Side-chain swaps in a nanobody against a DivIVA domain-containing protein

The target is a DivIVA domain-containing protein from Candidatus Moranbacteria bacterium.

Target sequence: MMTYDIDPNRSFEQNIFFEVKRRAHEQGVTDLNEYLDLVTEVIAEKLDDGVLTKHDDLTQLRSDLEHRFSELGDVTDEY

Starting nanobody, numbered sequentially along the chain: DVQLVESGGGLVQPGGSLRLSCAASESISSLNYIAWYRQGPGEQRELVAVIFSDGGTHYADSVKGRFTISRDNAKNMVYLLMSNLRPEDTAVYYCNRSSRGPWGQGTQVTVSS

Computed backbone of the complex, before any changes:
Amino acid sequence: MMTYDIDPNRSFEQNIFFEVKRRAHEQGVTDLNEYLDLVTEVIAEKLDDGVLTKHDDLTQLRSDLEHRFSELGDVTDEY
Amino acid sequence: DVQLVESGGGLVQPGGSLRLSCAASESISSLNYIAWYRQGPGEQRELVAVIFSDGGTHYADSVKGRFTISRDNAKNMVYLLMSNLRPEDTAVYYCNRSSRGPWGQGTQVTVSS
């Protein structure tokens, strides 16, 4: 059983997931591979902006966001 | 400021292979990531492959399993090995350390019989 216990990264993950979900909705993305494309694009943009740096745990962040793919189908979420 | 120059493009038949090169003017080990992008005729530029500073990689769904990004830190080079090429892979390919530019001249890949 895996549980989240990384508190310092939750706001980054939540902000990135929200942006990815918004783009996925706009583009009609429902496939895992297309979702991961969007995750990568958003992470690259956050690195460009300095919001993320190479000192962040990018491997864990990408893994955490991958596991949230199933949440994309909830069209009733508030944005 | 790091300068990145693309090369290795050309004309290739469907099913063929090609390796693109991205030469950096300075050490690539200090960059957060380097990525390949492409822009086909009448299309928007799209992300193709990324290699992050931790060695992690990501590939666009359209190229997954066919393209491989790699880097050689000693030579300050990033490569894109393209295999099983298809006509829809025809594009100008760019490497960049940023998703926003500035962009180089790119290198043309044309897949045609």

The structures and binding effects described here, however plausible, are computed predictions and not measurements.

The first trial swaps binder Tyr33 to Gly in CDR1 and Ser98 to Glu in CDR3. The tyrosine lies against target Ala44, Leu47 and Asp48 and hydrogen-bonds to Asp48, which the serine only grazes. The predicted call: far worse. No reliable binding pose emerges, perhaps because glycine strips away the ring while glutamate brings like charge toward the aspartate. The starting design remains the running best.

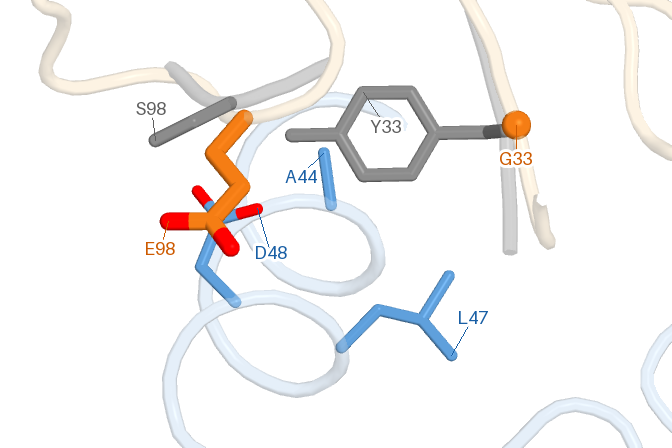
Tyr33 to Gly and Ser98 to Glu, overlaid on the earlier pose, with old side chains gray, new ones orange and target Ala44, Leu47 and Asp48 blue. These views use one predicted model apiece and draw its polar contacts as dashes; the text goes by what most predictions agree on, which may be fewer bonds.

Consider binder Tyr33 to Ile with Asp54 to Gln. The tyrosine bonds to target Asp48, while the CDR2 aspartate hydrogen-bonds to target Thr59 and forms a salt bridge with Arg62. The pair badly hurts predicted binding and is dropped. The complex cannot be placed with confidence, plausibly because both a hydroxyl and a complementary charge are gone.

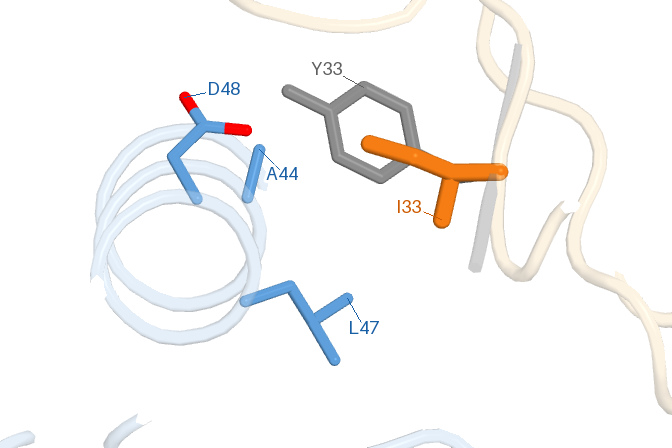
Tyr33 to Ile, overlaid on the earlier pose beside target Ala44, Leu47 and Asp48.

Binder Phe52 to Leu comes with Ser99 to Leu. The CDR2 ring rests on target Ile43, Leu47, Leu58 and Arg62, and the CDR3 serine bonds to target Asp48 through backbone and side chain. When these swaps enter the running best, predicted binding is greatly weakened. Without a dependable pose, the two losses cannot be told apart.

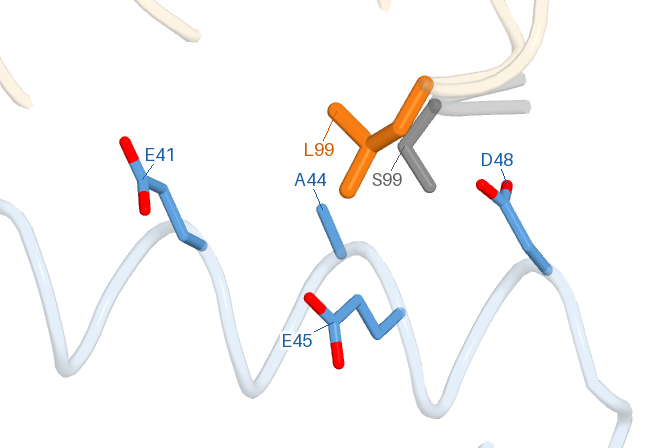
Ser99 to Leu near target Glu41, Ala44, Glu45 and Asp48.

In binder CDR2, Val50 to Met accompanies Ser53 to Phe. The valine touches target Thr40, and the serine brushes target Lys54. If both are introduced, binding is expected to improve, and this becomes the running best. Met50 reaches target Ala44 as well as Thr40, and Phe53 lies against target Lys54 and Leu58. The added nonpolar contact may outweigh the loss of binder Asp54's salt bridge and a hydrogen bond from binder Asn32.

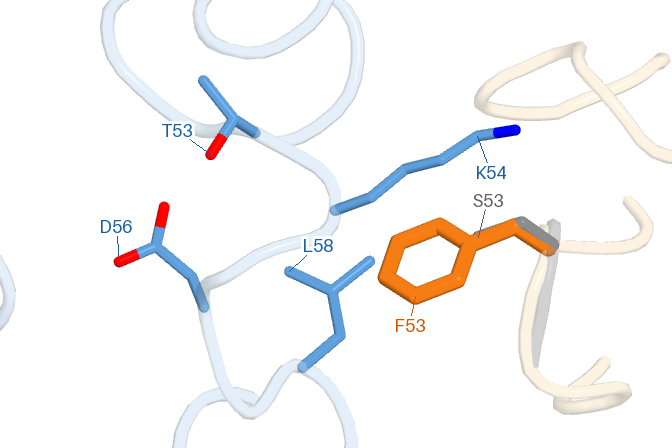
Ser53 to Phe near target Thr53, Lys54, Asp56 and Leu58.

Binder Phe52 to Leu is now paired with Ser98 to Glu. The ring contacts target Leu47, Leu58 and Arg62, and the serine skims target Asp48. Once both swaps are made, the binder is predicted to grip more loosely than the running best. Leu52 meets target Thr40, Ile43 and Leu47 but misses Leu58 and Arg62, while Glu98 gains nothing. Leucine seems too small to span the patch.

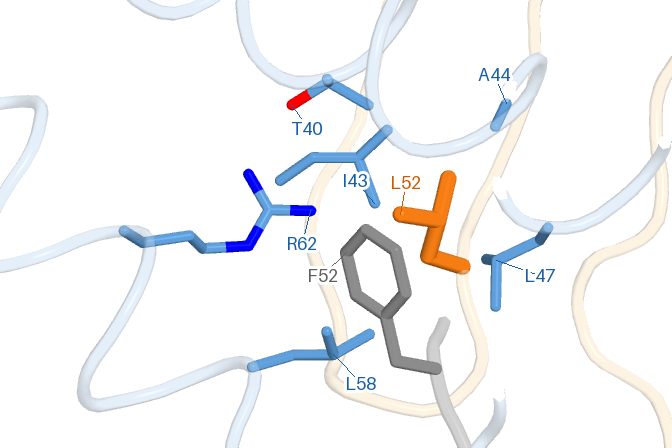
Phe52 to Leu among target Thr40, Ile43, Leu47, Leu58 and Arg62.

Binder Asn32 to Arg and Arg100 to Asn alter a CDR1 contact with target Leu47 and a CDR3 salt bridge to target Asp49. The computed verdict: far worse. No convincing pose is found. Asparagine cannot keep the salt bridge, and arginine may be too bulky at position 32.

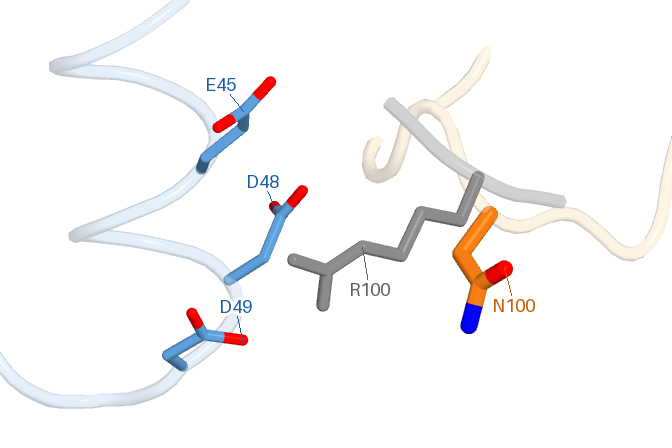
Arg100 to Asn, overlaid on the earlier pose beside target Glu45, Asp48 and Asp49.

Take binder Asn32 to Val with His58 to Arg. The asparagine touches target Leu47, while the CDR2 histidine sits on target Leu36, Asp37 and Thr40, hydrogen-bonding to the latter two. The pair severely harms predicted binding and leaves the pose uncertain. Although arginine complements an acidic surface, it may not reproduce the compact ring's bonding geometry.

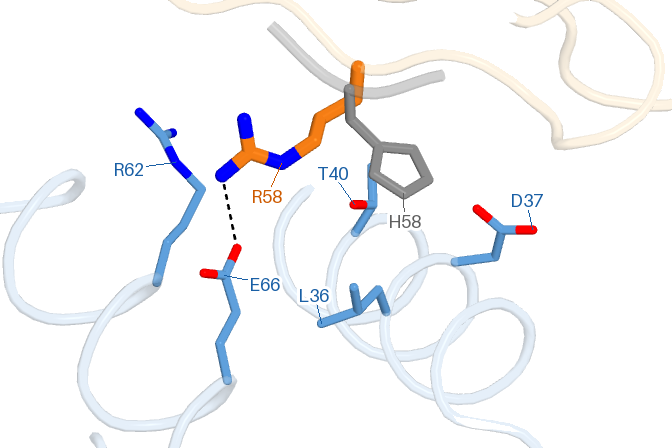
His58 to Arg near target Leu36, Asp37 and Thr40.

Binder Tyr33 to Arg and Phe52 to Gly replace two rings, the first engaging target Ala44, Leu47 and Asp48, the second target Leu47, Leu58 and Arg62. When both are introduced, modelled binding is sharply weakened. The binder finds no clear placement, probably because so much of the cover over target Leu47 disappears.

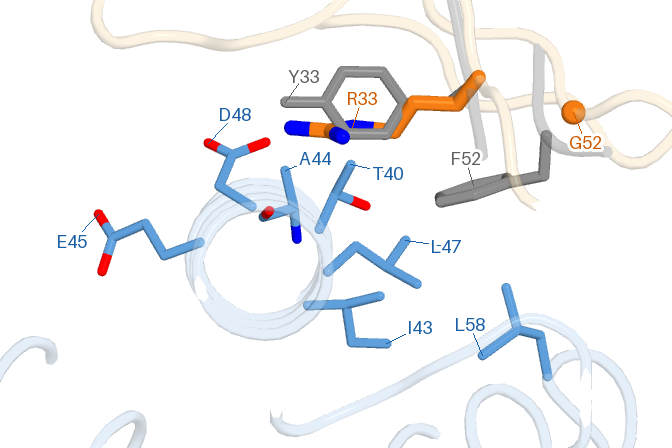
Tyr33 to Arg and Phe52 to Gly, overlaid on the earlier pose beside target Ile43, Ala44, Leu47, Asp48 and Leu58.

Binder Phe52 to Gln and Ser99 to Gly change the ring over target Leu47 and Leu58 and the serine bonded to target Asp48. If they are introduced, binding is expected to weaken greatly. No trustworthy pose results. A polar amide is presumably a poor partner for leucines, and glycine may loosen CDR3.

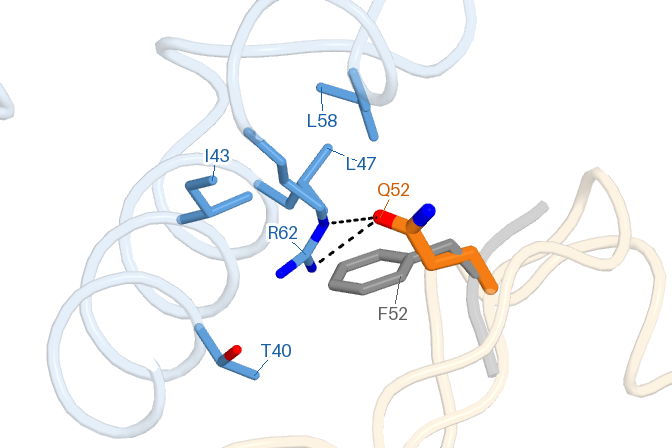
Phe52 to Gln among target Ile43, Leu47, Leu58 and Arg62.

Binder Leu31 to Asp, at a CDR1 position just reaching target Lys54, joins Phe52 to Leu over the same target leucines. Once these are made, the predicted grip is far looser. The pose is unresolved, and any attraction between aspartate and lysine apparently fails to offset the lost nonpolar surface.

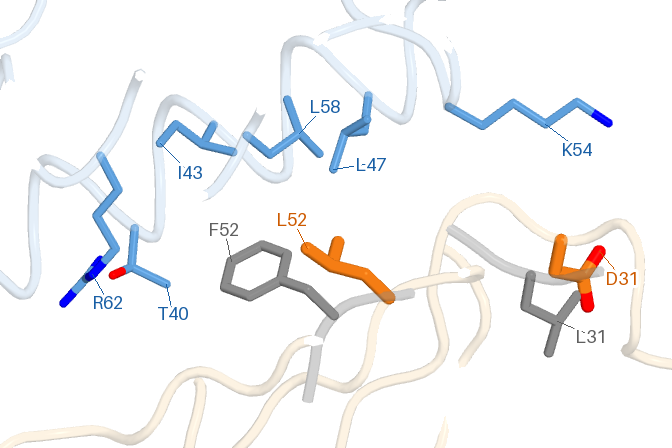
Phe52 to Leu and Leu31 to Asp near target Ile43, Leu47, Lys54 and Leu58.

Binder Phe52 to Gln and Phe53 to Glu replace neighboring rings that share target Leu58, the first also touching target Leu47 and Arg62, the second Lys54. The predicted call: far worse. No firm pose emerges, which suggests that polar groups cannot stand in for this hydrophobic stretch of CDR2.

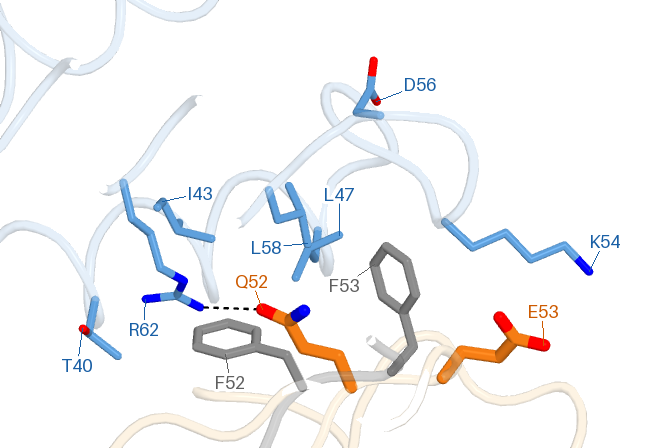
Phe52 to Gln and Phe53 to Glu near target Leu47, Lys54, Leu58 and Arg62.

Now consider binder Phe53 to Ser with Ser99 to Ile. The ring leans on target Lys54 and Leu58, and the serine bonds to target Asp48. The pair greatly helps predicted binding and becomes the running best, with Met50 retained. Ile99 lies along the target helix at Glu41, Ala44 and Glu45. Binder Ser98 takes over bonding to target Asp48, and framework Tyr37 gains a hydrogen bond to target Glu41. Since Ser53 makes little contact, isoleucine is the likelier contributor, perhaps by covering the alanine and the glutamates' carbon stems, though it is not tested alone.

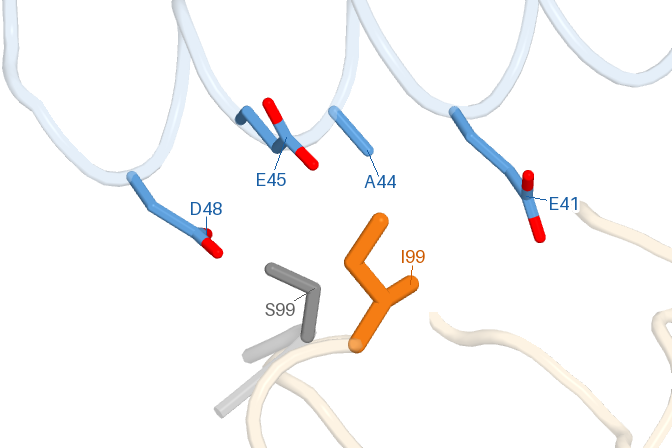
Ser99 to Ile near target Glu41, Ala44, Glu45 and Asp48.

Binder Ser53 to Phe is next combined with Tyr59 to Gly, also in CDR2. The serine grazes target Lys54 and Leu58, and the tyrosine has no lasting target contact. When both are introduced, predicted binding is improved, and both pass into the running best. Phe53 covers target Thr53, Lys54 and Leu58, and binder Ser30 regains a backbone hydrogen bond to that lysine. Gly59 scarcely reaches target Asp37, and binder His58 loses its bond to target Thr40. The ring's packing may explain the gain, although glycine could act indirectly.

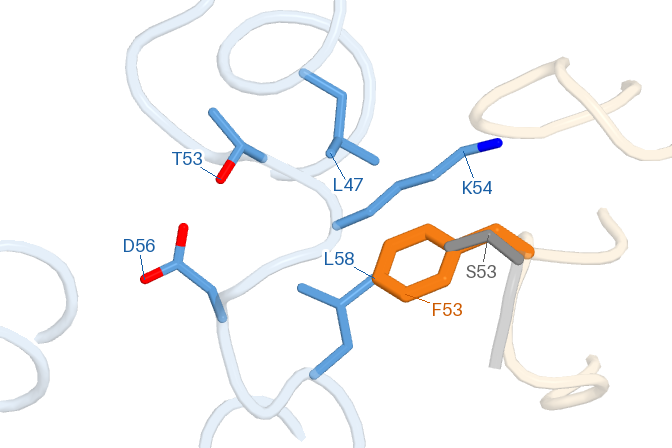
Ser53 to Phe near target Leu47, Thr53, Lys54 and Leu58.

Binder Tyr33 to Phe comes with Arg100 to Met. The tyrosine bonds to target Asp48, and the arginine lies on target Glu45 while pairing with Asp49. If both are introduced, binding is expected to weaken greatly. Phe33 keeps the ring contacts without the hydrogen bond, Met100 merely brushes target Asp48, and binder Tyr37 releases target Glu41. Packing alone appears insufficient beside these acidic residues.

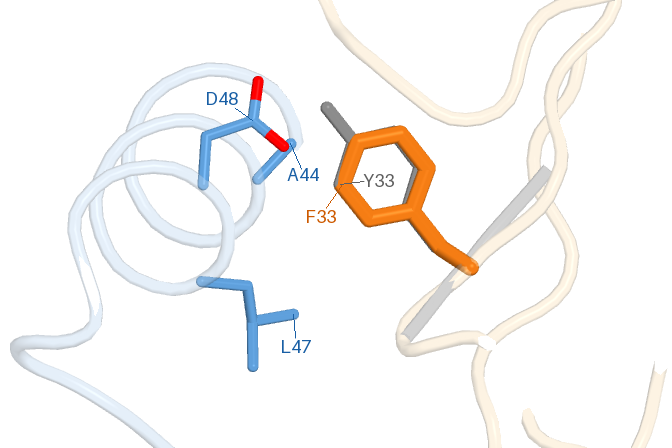
Tyr33 to Phe near target Ala44, Leu47 and Asp48.

Binder Tyr33 to Val and Thr57 to Gln change the ring on target Ala44, Leu47 and Asp48 and a CDR2 residue whose backbone bonds to target Arg62. Once they are made, the modelled grip is far looser, with no credible pose. Glutamine could keep a backbone bond, so suspicion falls mainly on losing the tyrosine.

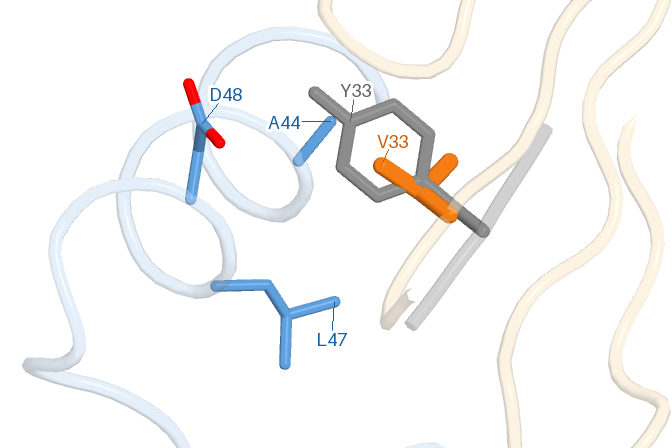
Tyr33 to Val near target Ala44, Leu47 and Asp48.

Binder Asp54 to Asn and His58 to Gln put amides in place of residues bonded to target Thr59 and Asp37, respectively. The computed verdict: far worse. The binder's placement is uncertain. Amides can still hydrogen-bond, so the aspartate's charge or the histidine's shape may be what matters.

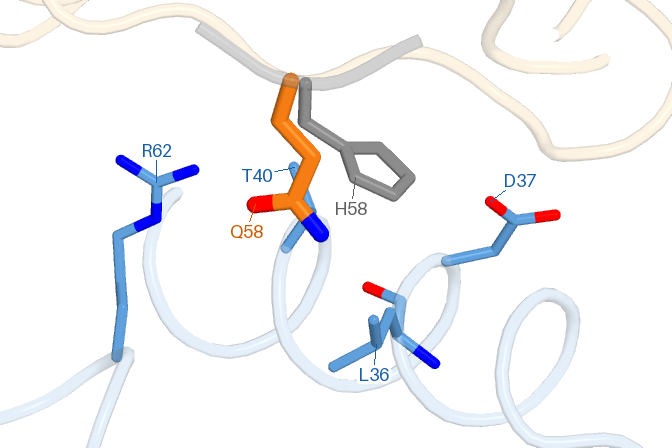
His58 to Gln, overlaid on the earlier pose beside target Leu36, Asp37 and Thr40.

Turn to binder Tyr33 to Asn with Gly59 to Asp. The tyrosine covers target Ala44, Leu47 and Asp48, and the glycine skims target Asp37. The pair badly hurts predicted binding and yields no reliable pose. Asparagine probably lacks the ring's reach, and the new aspartate may repel the target's.

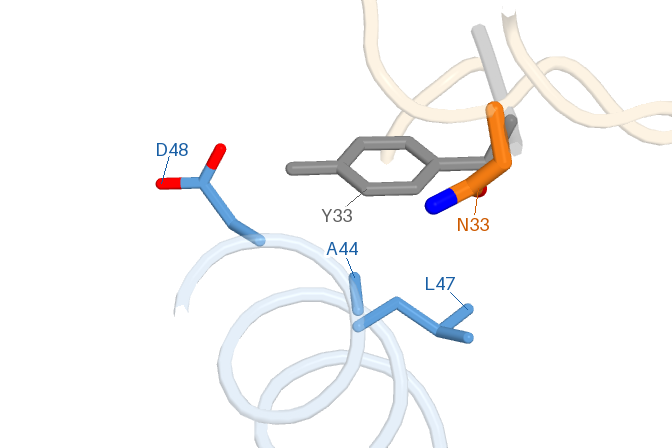
Tyr33 to Asn near target Ala44, Leu47 and Asp48.

Binder Asn32 to Glu changes a contact with target Leu47, while His58 to Ser changes the ring on target Leu36, Asp37 and Thr40. When both are introduced, predicted binding is greatly weakened. Glu32 keeps its contact, but Ser58 offers only a hydrogen bond to target Thr40. Binder Tyr37 and Leu47 also lose contacts, suggesting that the framework sits less snugly.

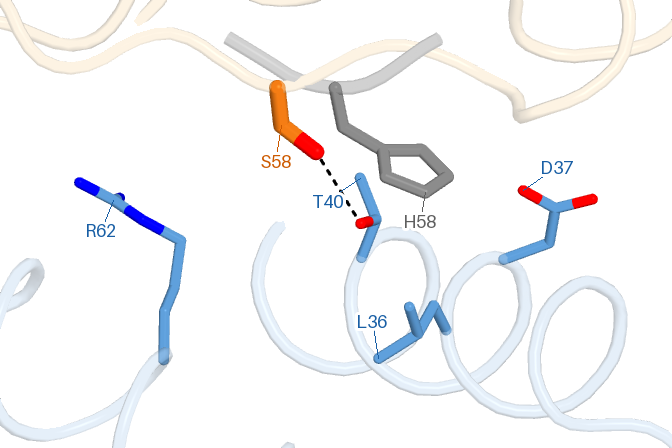
His58 to Ser near target Leu36, Asp37 and Thr40.

Binder His58 to Tyr and Arg100 to Asn alter the ring on target Leu36, Asp37 and Thr40 and the partner of target Glu45 and Asp49. If both are introduced, binding is expected to weaken sharply. Tyr58 holds target Asp37 and Thr40 but misses Leu36, Asn100 makes no stable contact, and framework contacts again recede. The missing salt bridge is a plausible cause, though the larger ring may contribute.

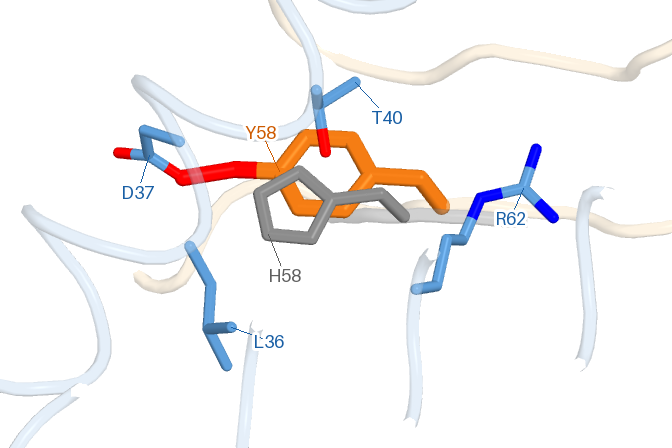
His58 to Tyr near target Leu36, Asp37 and Thr40.

The best design overall carries Val50 to Met, Ser53 to Phe, Tyr59 to Gly and Ser99 to Ile. It is predicted to bind far better than the start, with a confidently modelled interface.

Final sequence: DVQLVESGGGLVQPGGSLRLSCAASESISSLNYIAWYRQGPGEQRELVAMIFFDGGTHGADSVKGRFTISRDNAKNMVYLLMSNLRPEDTAVYYCNRSIRGPWGQGTQVTVSS

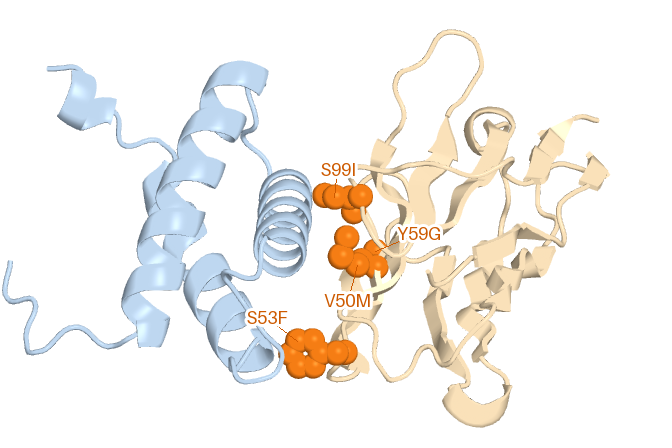
The final complex, with the target pale blue, the binder pale orange and side chains differing from the start as orange spheres.

The predictions favor a binder that covers the nonpolar patches of this acidic, helical target and places polar partners around them. Binder Tyr33 and Phe52 form the center, their rings sharing target Leu47 and the tyrosine bonding to target Asp48. Hydrophobic side chains extend that cover, with Met50 on target Thr40 and Ala44, Phe53 on target Lys54 and Leu58, and Ile99 on target Glu41, Ala44 and Glu45. Around them, the favored designs keep binder His58 against target Asp37, Tyr37 bonded to target Glu41, Asp54 to target Thr59, Ser98 to target Asp48, and positively charged Arg100 paired with target Asp49.

The predictions disfavor replacing the rings at binder positions 33, 52 and 58, even with close relatives, as well as removing the charge at 100 or adding acidic residues along the interface. Because every trial changes two residues, these preferences are inferred from recurring patterns and are not established for any single swap.